# Minibinder substitutions against a Gimesia SMI1/KNR4 family protein

The target is an SMI1/KNR4 family protein from Gimesia.

Target sequence: MMTIIEEYESILSKASIAGPATDEMIAAAEQQLAISFPAPYRKFLKKYGAALGVGFEIAGLYESSGDGSPMWEHVVKKSEQFRRFTKEYLPATLVPISDDGCEVVFYINAEPLPENTACSILAYGPGIDGEVVASSFEEFVVKLANGTIEV

Starting binder: MSEEERVEELLRRIEEFDEYVLEALRRGRPDHREIRERAKELRRAASSSEGIFVVYRRRRPFRDYVYEYYWERRRRR

This is the structural model for those sequences.
């Protein structure tokens, strides 16, 4: 039986990984978005950068050479795109890190939360208004990859 | 099937889904469960290689339509 952390690492070892983001890339992203990434997501960025697996994506950071269309989603670009739609409804501390392929967007909460809800992942979409789908980033990745997110 | 043939098949499926989503939104009563399920299947199919996924990422306008539809309805008075 694997722990959540072991399963999370196993899933990402099989995914197409953009590669570690530098501290400078992360600081620039945080400055551009005017937020501080939660520790588990910052750790993901430092180790993996961004991820694409079978049937799932985790937005992140990677270096752009200016003309490519990379297969990974960029978290700053995704945030800026989504803020165009959500700025009057959702706080900027909700960072869109993934989606279900179309309607449902998953956000990691960058604000500190009570100990039992730290780093919750929320879902928004038609008929879904801030549902907590995972209590940690690692749990979220496991559920997303296994297709067990309930919304 | 060659990678080029797989890309052509994916593009056809994306176009069909895009038309489906647009028509569903135009009617004003989209079947969100079906939209979500078909979108998941399409992304899973596109996840078979990096080259195919880049095409998928570029050619999925149905997501923009859904995001605009959802959030614009929330902006109404």
């Amino acid at each position: 039986m694997m722990t959540i952390i072991e399963e999370y690492e196993s899933i990402l070892s099989k995914a197409s990984i953009a590669g570690p983001a530098t501290d400078e890339m992360i600081a620039a992203a945080e400055q551009q978005l005017a937020i501080s990434f939660p520790a588990p997501y910052r750790k993901f960025l430092k180790k993996y950068g961004a991820a694409l697996g079978v049937g799932f994506e985790i937005a992140g950071l990677y270096e752009s050479s200016g003309d490519g269309s990379p297969m990974w989603e960029h978290v700053v670009k995704k945030s800026e795109q989504f803020r165009r739609f959500t700025k009057e409804y959702l706080p900027a501390t909700l960072v869109p890190i993934s989606d279900d392929g179309c309607e449902v967007v998953f956000y990691i909460n960058a604000e500190p939360l009570p100990e039992n809800t730290a780093c919750s992942i929320l879902a928004y979409g038609p008929g879904i208004d801030g549902e907590v789908v995972a209590s940690s980033f690692e749990e979220f990745v496991v559920k997303l990859a296994n297709g067990t997110i309930e919304v | 099937m060659s990678e080029e043939e797989r890309v052509e098949e994916l593009l056809r499926r994306i176009e069909e889904f895009d038309e489906y989503v647009l028509e569903a939104l135009r009617r004003g009563r989209p079947d969100h469960r079906e939209i979500r399920e078909r979108a998941k299947e399409l992304r899973r199919a596109a996840s078979s290689s990096e080259g195919i996924f880049v095409v998928y990422r570029r050619r999925r306008p149905f997501r923009d339509y859904v995001y605009e539809y959802y959030w614009e309805r929330r902006r109404r008075r």

All structures and binding effects described here are predicted by computation, and none is measured.

## Round 1: His32 to Arg, Ile35 to Tyr, Glu50 to Leu

The starting binder is the current lead. Its His32 and Ile35, in helix 2, touch target Glu103, and its Glu50, in helix 3, touches target Met71. When Arg, Tyr and Leu are modeled in their places, the complex is greatly destabilized. No reliable binding position emerges, no single substitution can be blamed, and all are dropped.

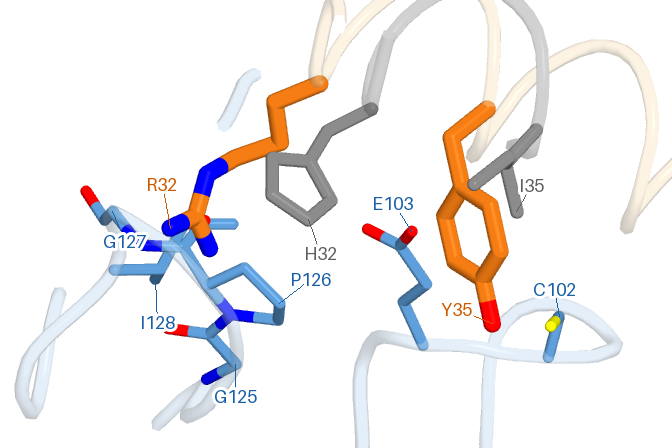
His32 to Arg and Ile35 to Tyr, overlaid on the earlier pose near target Glu103 and Pro126, with old side chains gray, new ones orange and target residues blue. Dashes in these pictures mark polar contacts in a single prediction; the text counts only contacts that most of the models share.

## Round 2: Leu22 to Arg

Binder Leu22, in helix 1, makes no lasting target contact. It is through Arg here that the binder is modified, and its predicted affinity falls sharply. The binder cannot be placed with confidence. Contacts do not explain this, though a charge here may disturb the binder's own fold.

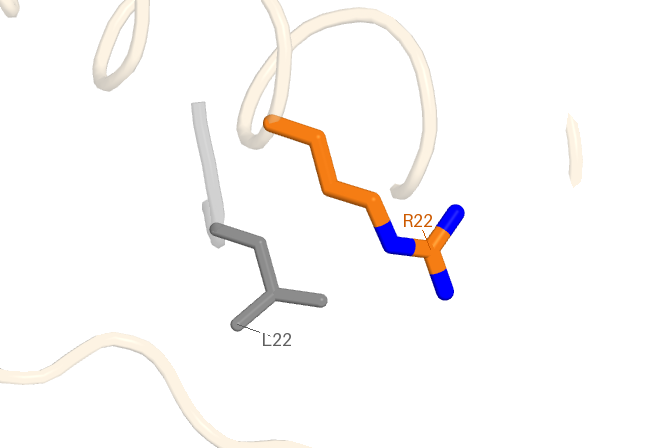
Leu22 to Arg, with no target residue near enough to draw.

## Round 3: Val66 to Leu

Binder Val66, in helix 4, rests against target Cys102 and Glu103. Introduced into the binder, Leu gives a predicted affinity that is compromised. It only grazes those residues, and binder Ile35 also loses target Glu103, suggesting that the longer side chain fits this spot poorly.

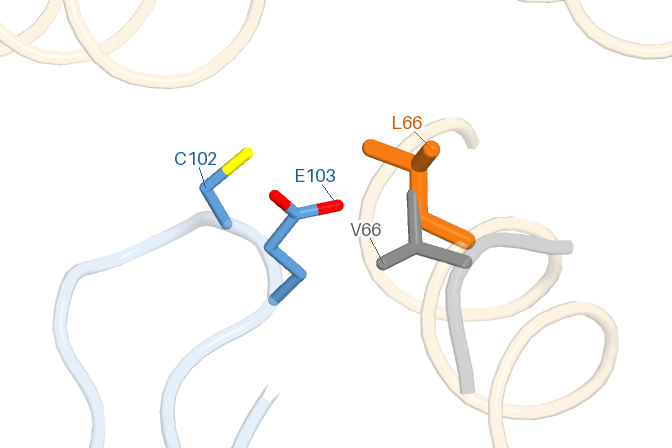
Val66 to Leu beside target Cys102 and Glu103.

## Round 4: Phe53 to Arg

Binder Phe53, in helix 3, lies against target Leu52, Glu57 and Met71. With Arg here, the binder is predicted to bind much less tightly. Arg53 touches target Leu52 and hydrogen-bonds to the Met71 backbone, but the pose shifts and helix 2 loses contacts. A long, charged side chain may be hard to accommodate beside binder Arg57.

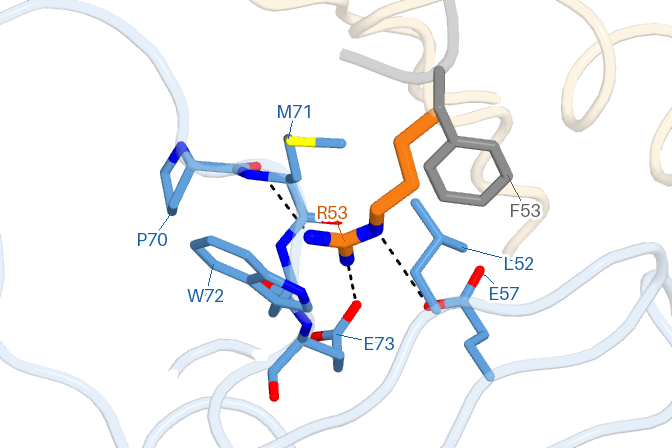
Phe53 to Arg near target Leu52, Glu57 and Met71.

## Round 5: Lys40 to Met, Phe53 to Met, Tyr56 to Phe

Binder Phe53 covers target Leu52, Glu57 and Met71, while binder Lys40 (helix 2) and Tyr56 (helix 3) only brush the target. When the three substitutions are modeled, the complex is strongly destabilized. Met53 keeps only target Leu52, Met40 and Phe56 contribute little contact, and binder Arg36 loses its salt bridge to target Glu103. These losses may matter, but their source is not isolated.

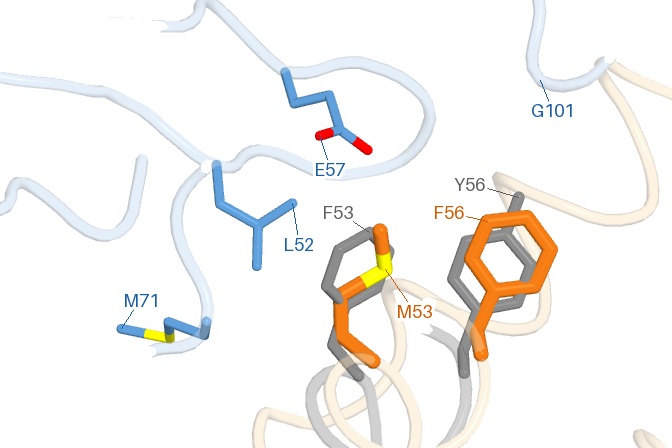
Phe53 to Met and Tyr56 to Phe near target Leu52, Glu57, Met71 and Gly101.

## Round 6: Phe53 to Ala, Arg57 to Gln, Tyr70 to Ala

Beside Phe53 in helix 3, binder Arg57 forms salt bridges with target Glu57 and Glu73. Binder Tyr70, in helix 4, meets target Gly125 and Pro126. The binder is modified through all three substitutions, and its predicted affinity holds roughly steady. Ala53 keeps target Met71, and Ala70 loses steady contact. Gln57 hydrogen-bonds to target Glu57 and the Met71 backbone, perhaps offsetting the missing rings. The current lead is unchanged.

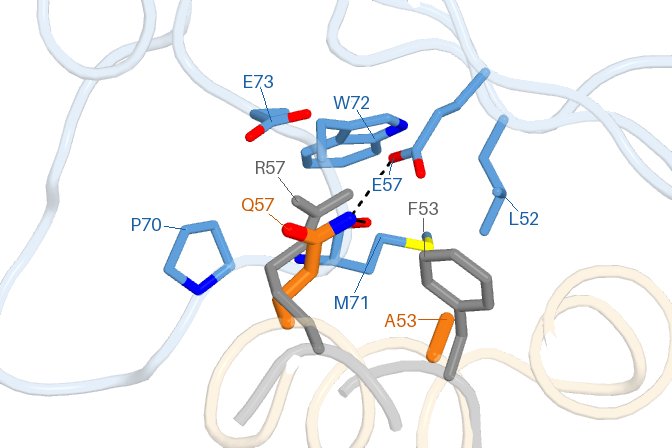
Arg57 to Gln and Phe53 to Ala near target Glu57, Met71 and Glu73.

## Round 7: Arg36 to Phe

Binder Arg36, in helix 2, forms a salt bridge with target Glu103 and hydrogen-bonds to the Pro126 backbone. Introducing Phe gives a predicted affinity that is severely compromised. No dependable complex forms in the model, plausibly because a phenyl ring can supply neither polar interaction.

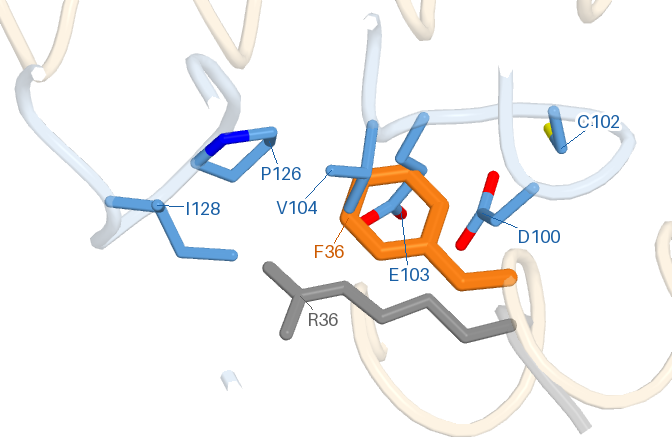
Arg36 to Phe, overlaid on the earlier pose near target Glu103, Val104 and Pro126.

## Round 8: Arg63 to His

Binder Arg63, in helix 4, pairs with target Asp99 and touches Cys102, but sits near the positive target Lys78. With His here, the binder is predicted to bind about as tightly. His63 hardly reaches the target, so lost attraction and relieved repulsion may cancel. The current lead keeps Arg63.

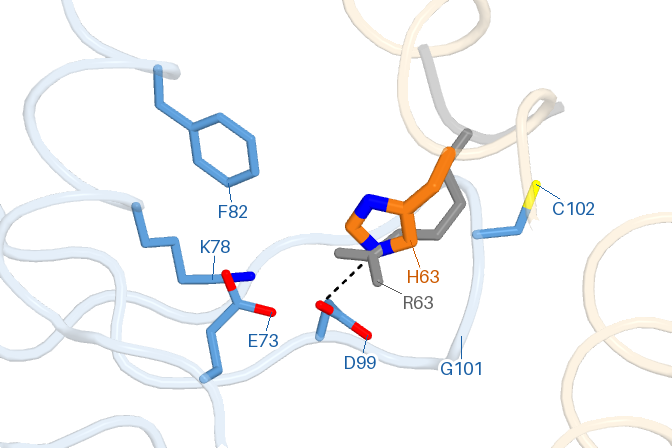
Arg63 to His near target Lys78, Phe82 and Asp99.

## Round 9: His32 to Arg, Ser47 to Ala, Trp71 to Met

In helix 2, binder His32 hydrogen-bonds to target Glu103, and binder Ser47 to the target Gly55 backbone. Binder Trp71, in helix 4, nestles among target Phe85, Thr86, Tyr89, Leu90 and Tyr124. When these substitutions are modeled, the complex is greatly destabilized. Its geometry becomes uncertain. Arg32, shared with round 1, is a suspect, but so is the loss of the broad indole ring.

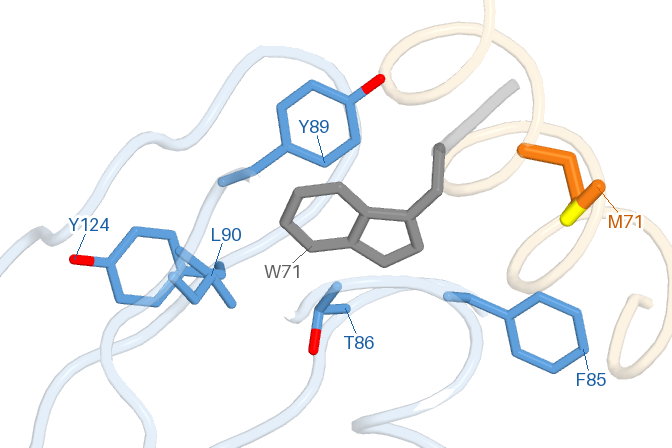
Trp71 to Met near target Phe85, Tyr89 and Tyr124.

## Round 10: Arg60 to Gly

Binder Arg60, in the loop before helix 4, forms salt bridges with target Glu57 and Glu73. It is through Gly here that the binder is modified, and its predicted affinity falls steeply. No trustworthy pose remains. Glycine removes the charge and may also loosen the loop.

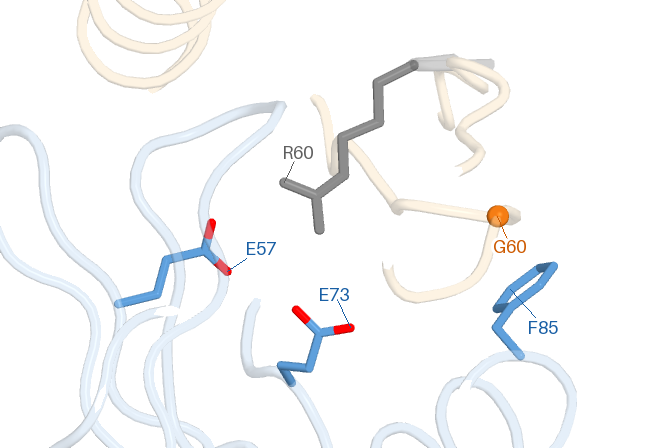
Arg60 to Gly, overlaid on the earlier pose near target Glu57 and Glu73.

## Round 11: Phe53 to Met, Arg58 to Lys, Arg60 to Lys

Binder Phe53 covers target Leu52 and Met71, binder Arg58 (helix 3) hydrogen-bonds to target Ser69, and binder Arg60 bridges target Glu57 and Glu73. Introduced together, the substitutions give a predicted affinity that is compromised. Met53 again keeps only target Leu52, and Lys58 scarcely reaches Ser69. Lys60 pairs with target Glu57 and Asp99 but approaches target Lys78. Thinner packing and charge repulsion could both contribute.

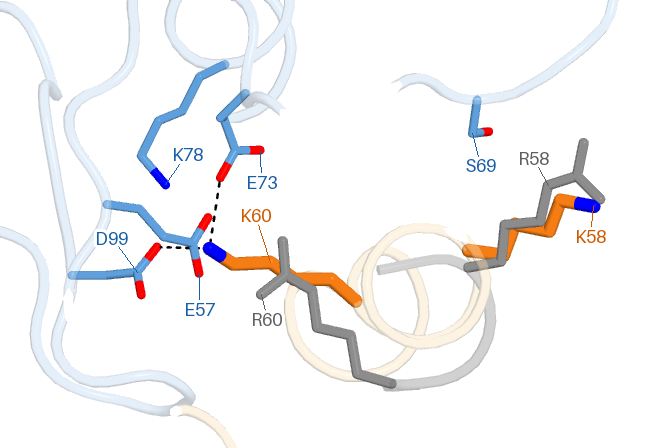
Arg60 to Lys and Arg58 to Lys near target Glu57, Ser69, Lys78 and Asp99.

## Round 12: Arg58 to Val, Phe62 to Ile, Tyr70 to Ala

Binder Arg58 meets target Ser69, binder Phe62 (helix 4) touches target Cys102, and binder Tyr70 hydrogen-bonds to the target Gly125 backbone. With all three replaced, the binder is predicted to bind about as tightly. Val58 and Ile62 make no lasting contact, while Ala70 touches target Pro126. The old contacts seem dispensable, or are offset by gains such as binder Val21 reaching target Cys102. The current lead stands.

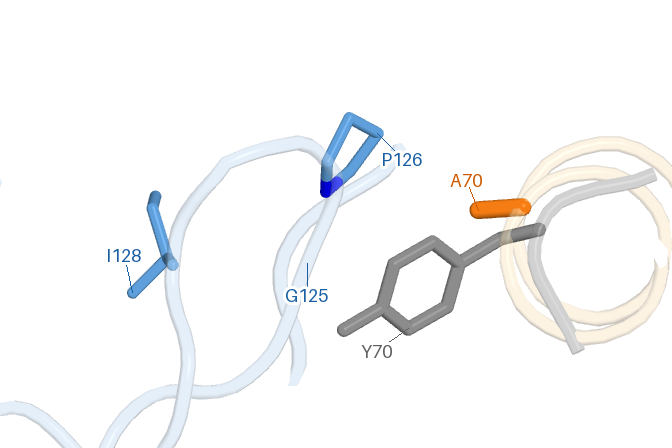
Tyr70 to Ala near target Gly125, Pro126 and Ile128.

## Round 13: Arg43 to Tyr

Binder Arg43, in helix 2, forms salt bridges with target Glu57 and Asp99 and hydrogen-bonds to the Gly55 and Asp99 backbones. When Tyr is modeled here, the complex is destabilized. Tyr43 packs broadly and hydrogen-bonds to target Glu57, but this apparently cannot replace a positive charge in so acidic a patch.

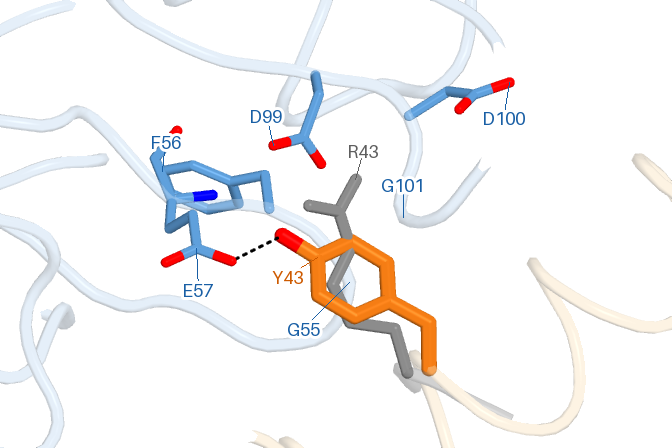
Arg43 to Tyr near target Gly55, Glu57 and Asp99.

## Round 14: Lys40 to Pro, Phe53 to Trp, Tyr70 to Arg

Binder Lys40 skims target Asp100, binder Phe53 covers target Leu52 and Met71, and binder Tyr70 lies on target Gly125 and Pro126. The binder is modified through these substitutions, and its predicted affinity falls sharply. No convincing placement is found. Proline may break helix 2, although the other substitutions are not cleared.

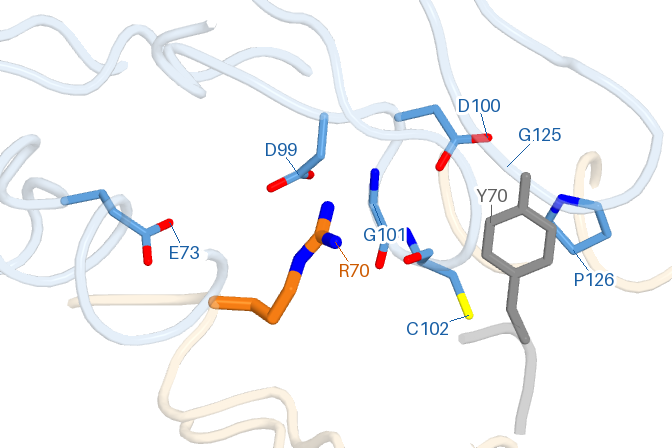
Tyr70 to Arg, overlaid on the earlier pose with target residues including Gly125 and Pro126.

## Round 15: Phe53 to Ser, Arg57 to Gln, Phe62 to Trp

Binder Phe53 and Arg57 both contact target Glu57 and Met71, and binder Phe62 touches target Cys102. Introduced into the binder, these substitutions give a predicted affinity that is improved. Ser53 makes little contact, while Gln57 reaches target Leu52 and hydrogen-bonds to Glu57 and the Met71 backbone. Trp62 keeps target Cys102 and adds a hydrogen bond to the Gly101 backbone, which a Phe side chain cannot make. These polar contacts may explain the gain, though no substitution is isolated. The variant becomes the current lead.

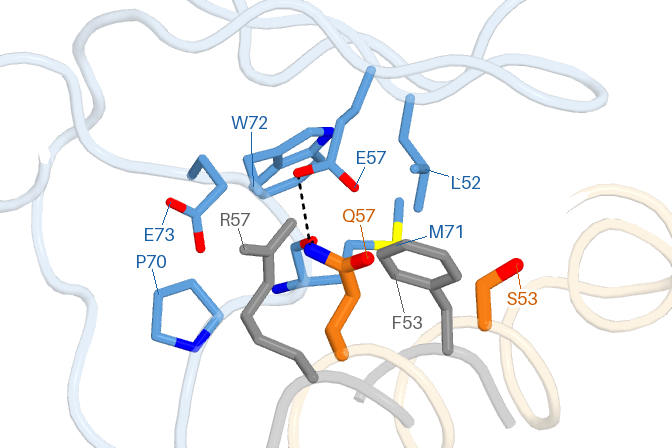
Arg57 to Gln and Phe53 to Ser near target Leu52, Glu57 and Met71.

## Round 16: His32 to Tyr

Binder His32 hydrogen-bonds to target Glu103 and rests on it and Pro126. With Tyr here, the binder is predicted to bind far less tightly than the current lead. Tyr32 keeps the packing without the hydrogen bond, and binder Phe17 and Ile35 lose target Cys102. The larger ring probably unsettles this region.

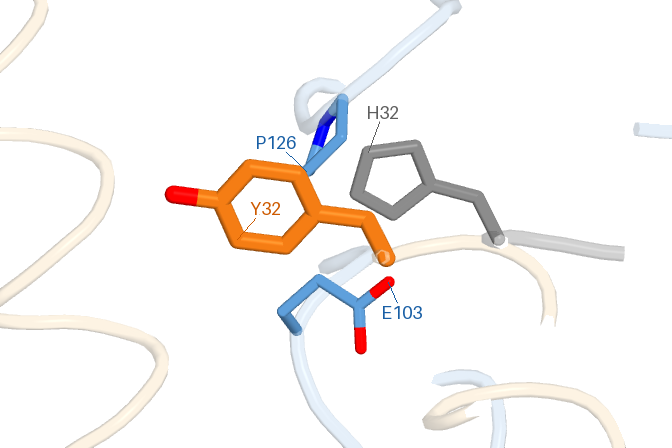
His32 to Tyr beside target Glu103 and Pro126.

## Round 17: Arg43 to Tyr, Tyr67 to Phe, Trp71 to His

Binder Arg43 bridges target Glu57 and Asp99. In helix 4, binder Tyr67 hydrogen-bonds to the target Cys102 backbone, and binder Trp71 fills the patch around target Tyr89. When the substitutions are modeled, the complex is strongly destabilized. Tyr43 lacks the salt bridges, and Phe67 the hydrogen bond. His71 hydrogen-bonds to target Tyr89 but loses Phe85, Leu90 and Tyr124. The drop exceeds that in round 13, suggesting an added cost in helix 4, although the leads differ.

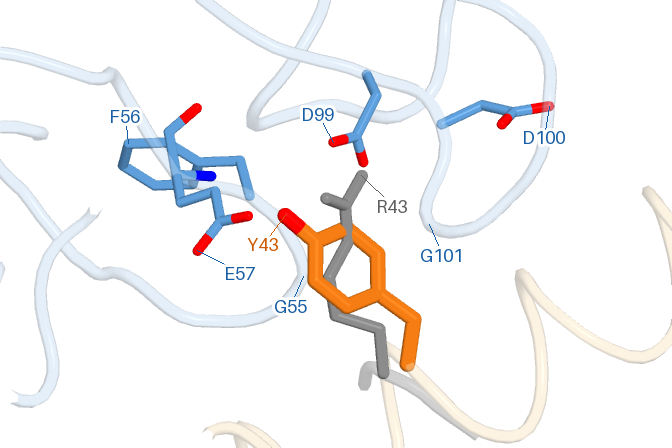
Arg43 to Tyr near target Phe56, Glu57 and Asp99.

## Round 18: Tyr70 to Ala

Binder Tyr70 lies on target Gly125 and Pro126 and hydrogen-bonds to the Gly125 backbone. It is through Ala alone that the binder is modified, and its predicted affinity rises. Ala70 keeps only target Pro126, and binder Val66 loses target Glu103, so contacts do not explain the gain. Removing the ring may ease crowding, a benefit possibly masked by the other substitutions in rounds 6 and 12. Ala70 joins the current lead.

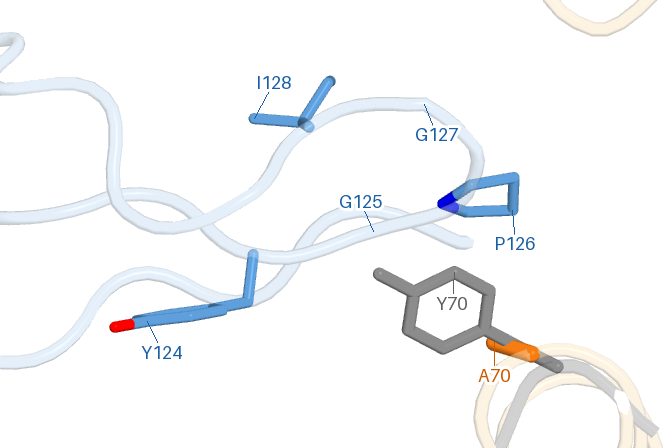
Tyr70 to Ala near target Tyr124, Gly125 and Pro126.

## Round 19: Phe17 to Met

Binder Phe17, in helix 1, touches target Cys102 in the current lead. Introducing Met gives a predicted affinity that is severely compromised. Met17 only grazes Cys102, and binder Arg36, Arg44 and Gln57 lose contacts. The rigid ring may help hold the binder's helices in register, and it is retained.

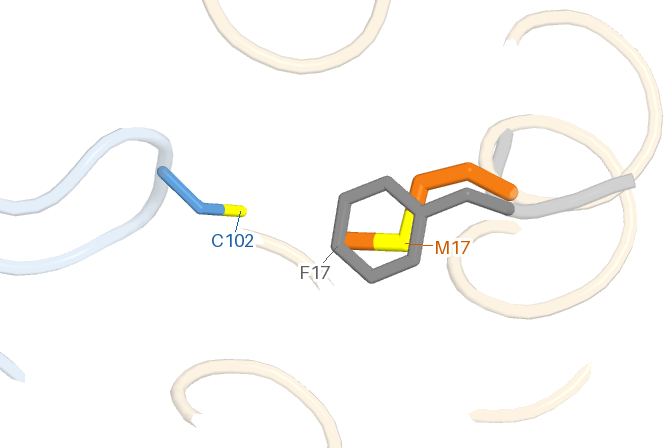
Phe17 to Met beside target Cys102.

## The final design

The best design is the round 18 variant, carrying Phe53 to Ser, Arg57 to Gln, Phe62 to Trp and Tyr70 to Ala. Its predicted binding is far better than that of the starting binder, and its interface is modeled with confidence.

Final binder: MSEEERVEELLRRIEEFDEYVLEALRRGRPDHREIRERAKELRRAASSSEGISVVYQRRRPWRDYVYEYAWERRRRR

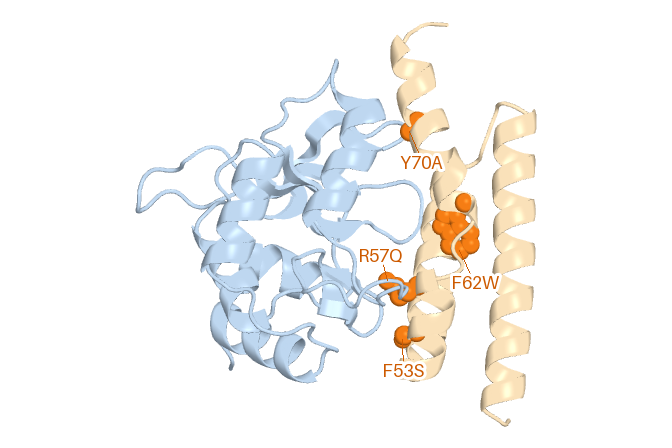
The final complex, with the target pale blue, the binder pale orange and side chains that differ from the start as orange spheres.

## What this target wants from a binder

The predictions favor positive side chains facing the target's acidic residues: binder Arg36 at target Glu103, binder Arg43 at target Glu57 and Asp99, and binder Arg60 at target Glu57 and Glu73. The uncharged replacement tried alone at each lowers predicted affinity. Charge seems less important at binder positions 57, 58 and 63.

Around target Cys102 and Glu103, they favor a close fit from binder Phe17, His32 and Val66, where even fairly similar side chains do worse. The aromatic target surface around Phe85 and Tyr89 appears to suit binder Tyr67 and Trp71, though that evidence comes only from combined substitutions.

The predictions also favor binder Ser53, Gln57 and Trp62 as a set, with the latter two hydrogen-bonding to the target backbone, and a small Ala at binder position 70. They argue against Arg at binder positions 22 and 53, Gly at loop position 60 and, less certainly, Met at position 53 or Pro within helix 2.